Designing a minibinder against a Corynebacterium chemotaxis protein

The binder covers a largely hydrophobic surface of this chemotaxis protein, formed by helices and a proline-rich loop and dotted with charged side chains. The binder itself is a 63-residue pair of helices. All structures are computed, and computation, not experiment, judges whether a change strengthens, weakens or preserves binding.

Target: MRPFTIDTDYARHLARDLHAQSQGENPPHPVLPEDSTFTAFNEAVHAALDNVGARMSVLRNDMGQVAHSGFRMSREAEDTDAALGQHLGAAM

Starting binder: DDVEKIKKRGREFLDELEKGENILKKMSKAPSLPEEIKKQAERLRKRAEKEIEKAKKEIEALP

Folding the sequences together gives this model.
Amino acid sequence: MRPFTIDTDYARHLARDLHAQSQGENPPHPVLPEDSTFTAFNEAVHAALDNVGARMSVLRNDMGQVAHSGFRMSREAEDTDAALGQHLGAAM
Amino acid sequence: DDVEKIKKRGREFLDELEKGENILKKMSKAPSLPEEIKKQAERLRKRAEKEIEKAKKEIEALP
Repeated sequence: MRPFTIDTDYARHLARDLHAQSQGENPPHPVLPEDSTFTAFNEAVHAALDNVGARMSVLRNDMGQVAHSGFRMSREAEDTDAALGQHLGAAM
Repeated sequence: DDVEKIKKRGREFLDELEKGENILKKMSKAPSLPEEIKKQAERLRKRAEKEIEKAKKEIEALP
């Protein structure tokens, strides 16, 4: 097994980016400009945006779980590859 | 004007999710990731693709 492969670094980078996306503030409902001028129209828009927002919140949470799994696997690969280096450091 | 603000917010919201979907696509193809994680990424990517497409239609259907 190669200690530091571009593919391993690439996977860790992707997991970090996905984690950042899952942590993004997305105002699915209360921040949208629902205070437009017409009540019945606003109610229909709010219902649609609320439904979209709920589904997107689930997606963001699931993206965070995939990102977390990717981090965990990347950490395990680093620990294996750095066994000699960790042995050296830990002996100090 | 109000409608354009709503559509703009929606497009920004979906643009963020598209970034996540693209990352999932790359993760599903990354050889160094375990097969289980690649499968999870691909399942979520497919779901995100459908949800984003549906959301785009819902937002653009606003008057």

Substitutions are always in the binder, and each round is compared with the current lead, initially the starting design.

1. Q: Binder loop residues S32 and L33 touch target D7 and A11 respectively, and A55 meets target V52. Would ordering S32H/L33K/A55G give me a better binder? A: No, a worse one is predicted. H32 hydrogen-bonds to target D7 and K33 still reaches A11, but G55 hardly touches V52. Glycine may loosen the second helix, and lysine may suit a nonpolar contact poorly; no substitution is isolated.

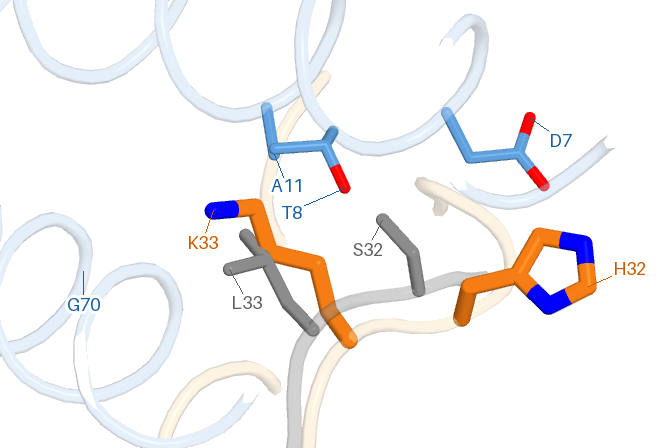
S32H and L33K near target D7 and A11, with old side chains gray, new ones orange and target residues blue. These views use one predicted model apiece and draw its polar contacts as dashes; the text follows the consensus of the predictions, so the two can differ.

2. Q: In the first helix, binder G10 has no steady contact and F13 rests on target N26 and M56. Is G10Y/F13P deleterious to binding? A: No, it is predicted to be advantageous and becomes the current lead. Y10 lies against target P27, L49, V52 and M56, while P13 meets P27. The ring plausibly fills space beside a hydrophobic patch, though the pair shares the credit.

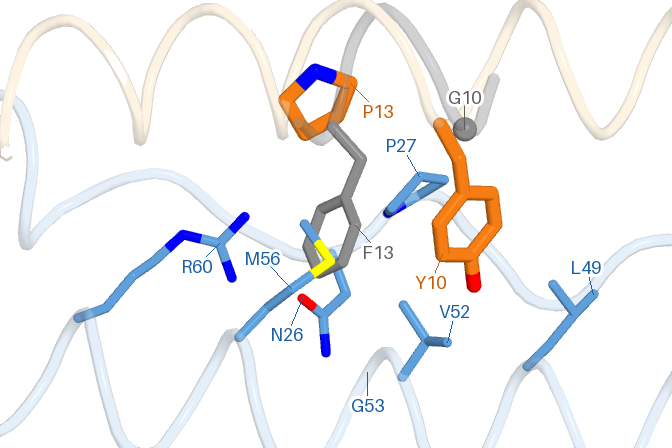
F13P and G10Y with target N26, P27, L49, V52 and M56.

3. Q: Binder Y10 covers that patch, and L17 touches target M56 and M63. My budget covers only improvements; does Y10A/L17D qualify? A: It doesn't; predicted binding is flat. A10 only grazes target P27 and L49, while D17 forms a salt bridge with R60. The bridge may offset lost packing, or the tyrosine may matter less than its contacts suggest.

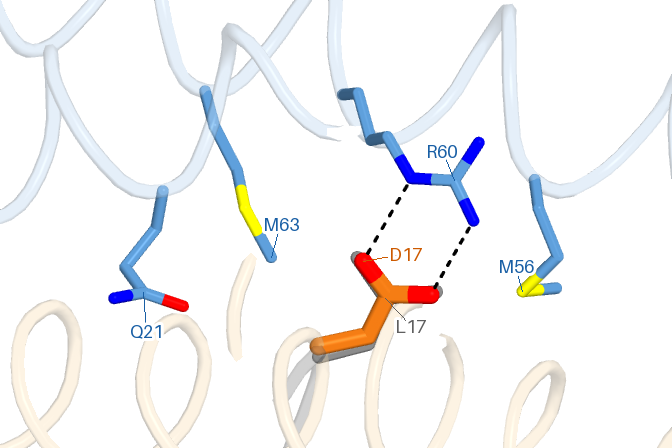
L17D with target M56, R60 and M63.

4. Q: Binder L17 sits on target M56 and M63, and L44 on D62 and M63. Does L17K/L44V affect binding? A: It doesn't appear to in the model. K17 hydrogen-bonds to the backbone of target Q21 and lies along L59 and the like-charged R60; V44 meets D62 and V66. With either charge accepted, binder position 17 seems adaptable.

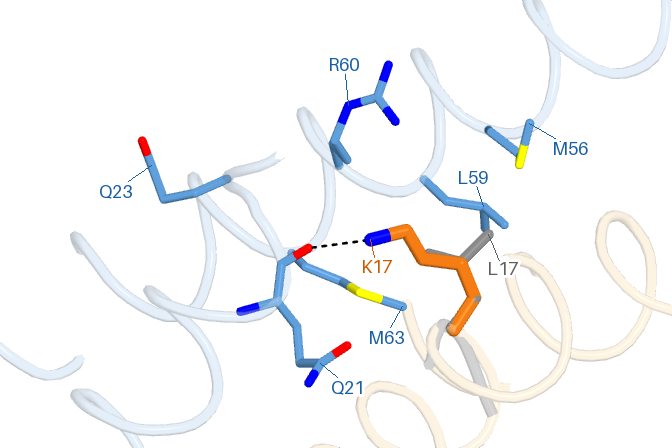
L17K with target Q21, L59 and R60.

5. Q: Binder L33 touches target A11, while K38 has no steady partner. Would ordering L33V/K38R get me a better binder? A: No, an equivalent one is expected. V33 just brushes target A11 and M73, and R38 also lacks a lasting contact. Leucine's extra reach seems to add little.

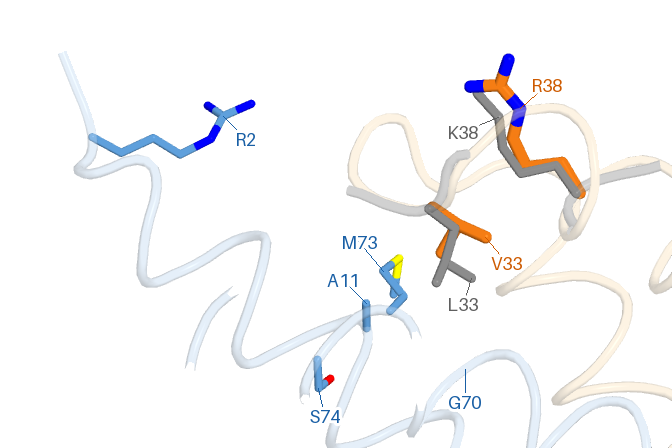
L33V and K38R with target A11 and M73.

6. Q: Binder V3 rests on target F41, and I23 on L14, D17 and L18. Is V3I/I23T harmful to binding? A: No, it is computed to help and becomes the current lead. I3 reaches target V45 as well as F41. T23 keeps L14 and L18 and hydrogen-bonds to Q21, which binder E16 and K19 now also touch. Threonine plausibly suits this boundary between nonpolar and polar surface, but either substitution could be responsible.

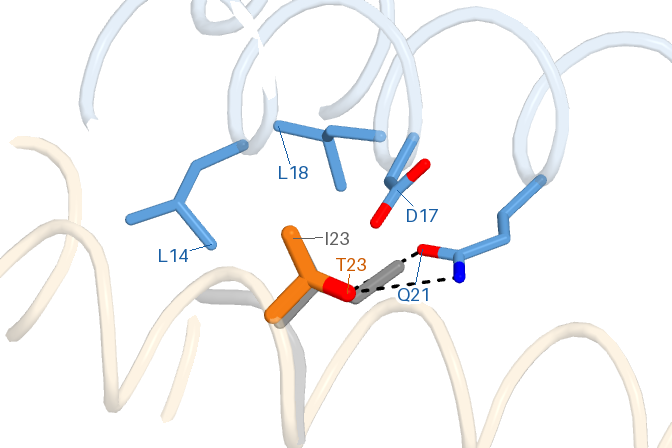
I23T with target L14, D17, L18 and Q21.

7. Q: Binder P13 meets target P27, K19 meets Q21, and L24 nestles among L18, M63 and V66. Does P13F/K19N/L24W merit a budget reserved for improvements? A: It doesn't; predicted binding drops sharply. F13 regains target N26 and M56, N19 makes a backbone hydrogen bond to Q21, and W24 adds D62. However, binder Y10 loses target M56 and binder L44 loses target M63, suggesting that the added rings crowd their neighbours.

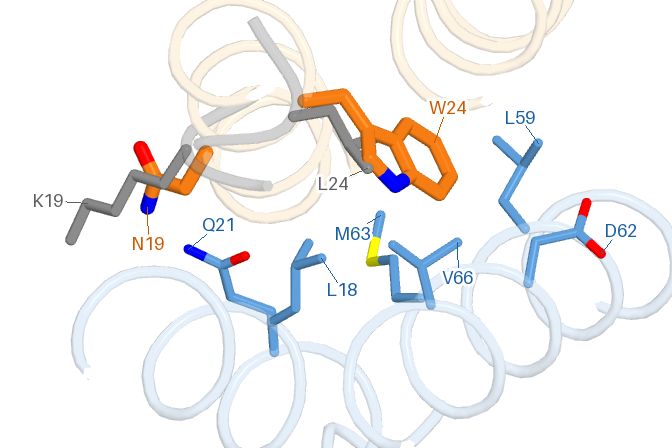
L24W and K19N with target L18, Q21, D62, M63 and V66.

8. Q: Binder I6 touches target P30 and L49, while E58 touches V52 and forms a salt bridge with R55. Does I6M/E58G alter binding? A: Not appreciably, by prediction. M6 keeps the same partners, and G58 gives up the bridge and most contact with target V52. That bridge looks dispensable, perhaps because binder E51 also pairs with target R55 in the starting design.

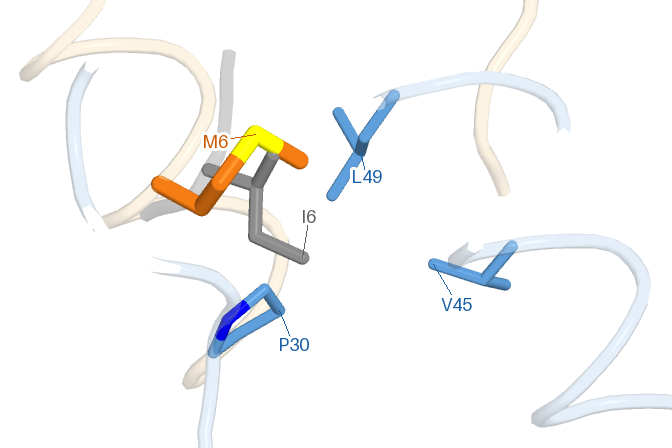
I6M with target P30, V45 and L49.

9. Q: Binder I6 meets target P30 and L49, A48 meets L59, and E58 meets V52 and R55. Would ordering I6Y/A48W/E58I give me a better binder? A: No, a far worse one is predicted. The model cannot place the binder reliably, so no new contacts can be read. Since round 8 tolerates losing the glutamate, excess bulk is a likelier cause, perhaps tryptophan in an alanine's space.

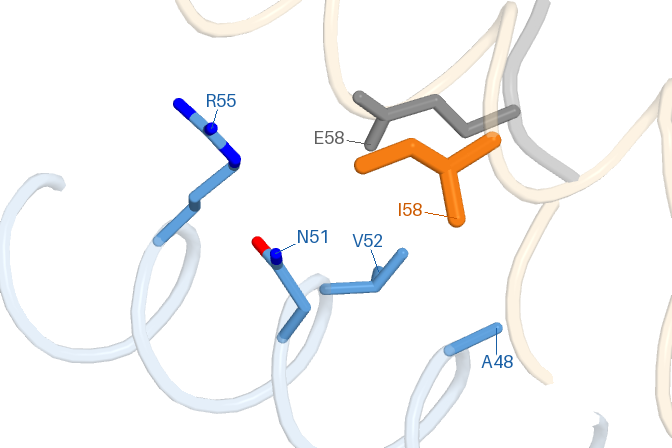
E58I with target V52 and R55.

10. Q: Binder E16 leans on target Q21, and A41 skims V66. Is E16D/A41L deleterious? A: Yes, it is predicted to weaken binding. D16 scarcely reaches target Q21, and L41 gains nothing on V66. Elsewhere, binder S32 loses target D7 and binder L17 loses target M63. The binder may sit differently, but the local contacts do not explain why.

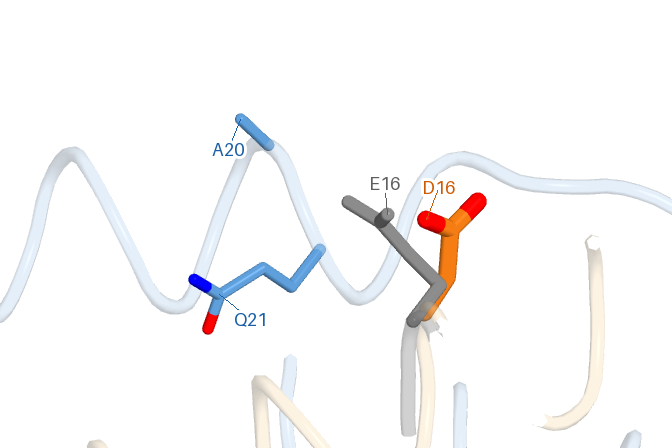
E16D with target A20 and Q21.

11. Q: Binder T23 touches target L14 and L18 and hydrogen-bonds to Q21, S32 bonds to the backbone of D7, and I52 grazes L59. If I can fund only improvements, does T23H/S32R/I52W qualify? A: It doesn't; computed binding goes down. R32 forms a salt bridge with target D7, and W52 rests on L59. H23 touches target D17 and L18 but loses L14 and Q21, and binder E16 and K19 lose Q21 too. These losses may outweigh the gains.

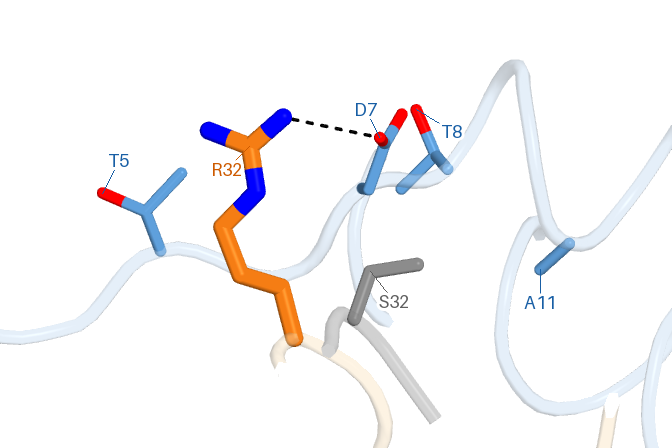
S32R with target D7, T8 and A11.

12. Q: Binder K19 touches target Q21, and L62 lightly brushes A48 and L49. Does K19W/L62M affect binding? A: The prediction suggests not. W19 stays on target Q21 and M62 settles against L49, while binder I3 loses target F41. These sites probably have room for varied side chains.

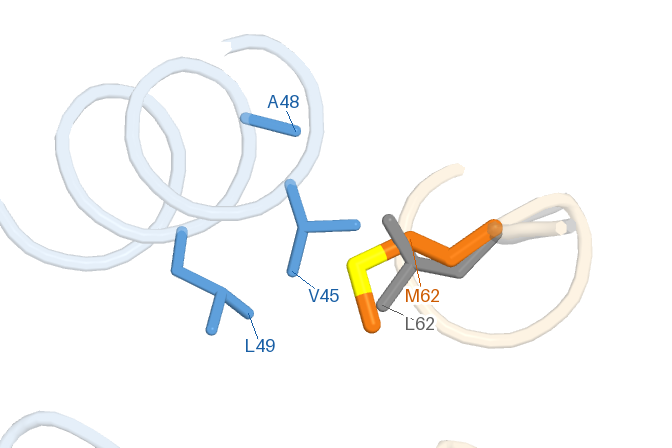
L62M with target V45, A48 and L49.

13. Q: Binder L17 contacts target M56 and M63, K19 contacts Q21, and L33 contacts A11. Would L17W/K19R/L33F be a better binder to order? A: No, it is expected to be worse. R19 and F33 keep their partners. W17 lies on target R55, M56 and L59, and binder L14 loses target M56. Position 17 may accept charge more readily than a large ring, though F33 could also contribute.

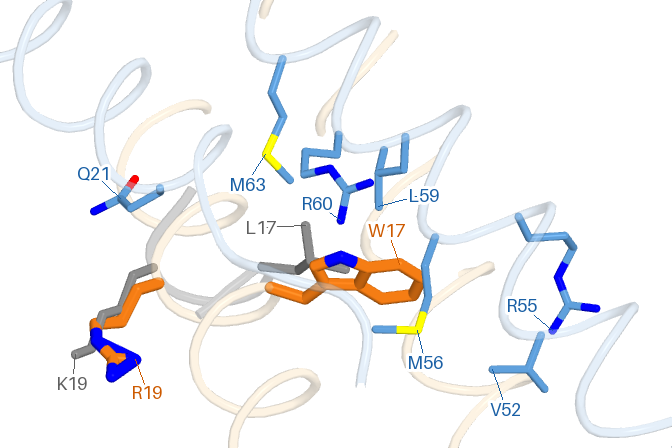
L17W and K19R with target Q21, R55, M56 and L59.

14. Q: Binder D1 makes a backbone hydrogen bond with target V31, P34 touches M73, and I59 touches V52. Is D1S/P34S/I59L detrimental? A: No, it is predicted to be beneficial and becomes the current lead. S1 has no steady contact, S34 barely reaches target M73, and L59 keeps V52, while binder L62 gains target V45. Leucine may seat the helix end better, but the contacts do not clearly explain the gain.

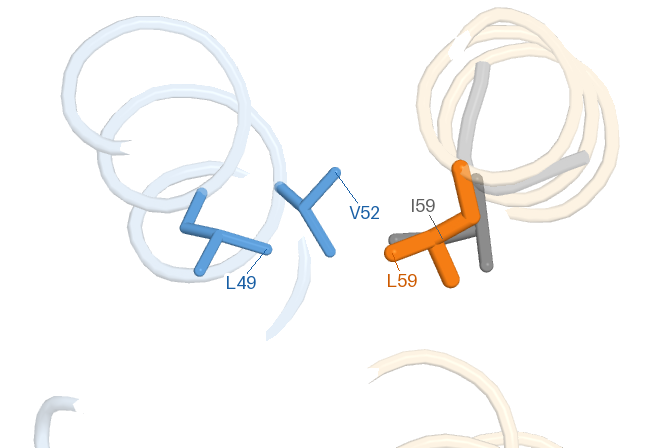
I59L with target L49 and V52.

15. Q: Binder A55 grazes target V52 and R55, and K57 has no lasting contact. Does A55S/K57E qualify for an improvements-only budget? A: It doesn't; modelled binding is level. S55 rests on target V52, and E57 remains unengaged. Serine is probably small enough to fit, and the reversed charge has no evident partner.

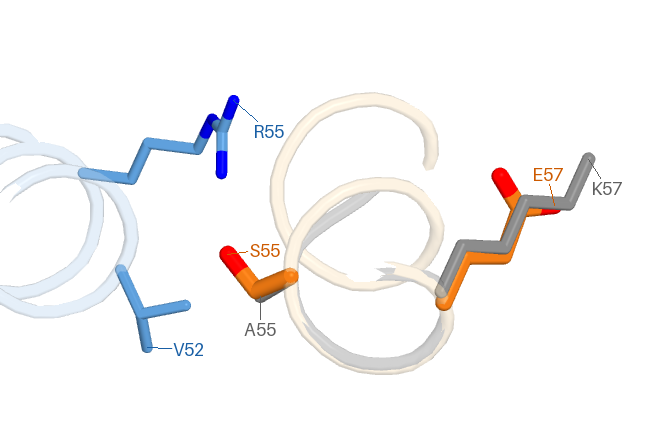
A55S and K57E with target V52 and R55.

16. Q: Binder L33 touches target A11 and M73, and R47 forms a salt bridge with D62. Does L33V/R47K change binding? A: It doesn't appear to, as computed. V33 again makes only faint contact, and K47 preserves the bridge. Either positive side chain seems to serve.

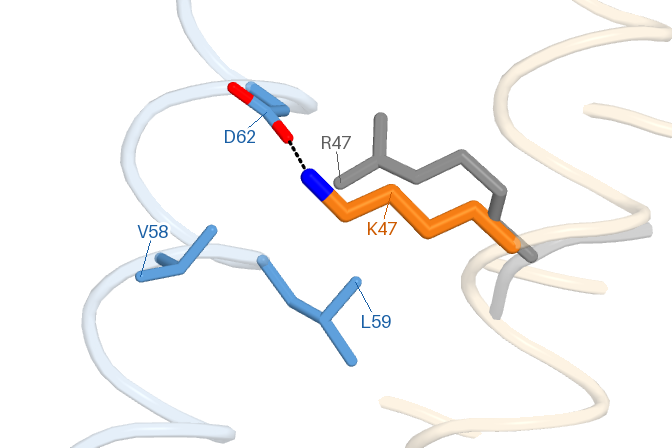
R47K with target V58, L59 and D62.

The best design overall comes from round 14. It carries D1S/V3I/G10Y/F13P/I23T/P34S/I59L, has a confidently modelled interface, and is predicted to bind far better than the start.

Final binder: SDIEKIKKRYREPLDELEKGENTLKKMSKAPSLSEEIKKQAERLRKRAEKEIEKAKKELEALP

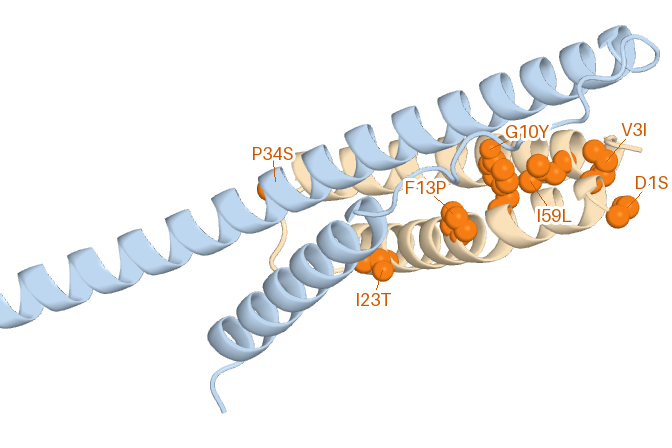
The final complex, with the target pale blue, the binder pale orange and side chains that differ from the start as orange spheres.

The predictions favor moderately sized hydrophobic side chains along most of this surface. Binder I3, I6, L59 and L62 cover target F41, L49, V52 and V45, while binder L24, M27 and L44 cover target L14, L18, M63 and V66. Tyrosine at binder position 10 with proline at 13 suits the patch around target P27 and M56, although alanine at 10 is tolerated alongside D17.

At the polar margins, the favored design has threonine at binder position 23 for target Q21, serine at 32 for target D7, a positive residue at 47 for target D62, and glutamate at 51 for target R55.

The predictions argue against large rings at binder positions 17, 24 and 48, and against replacing T23 or S32 with something bulkier. Each warning comes from combined substitutions, so none is established alone.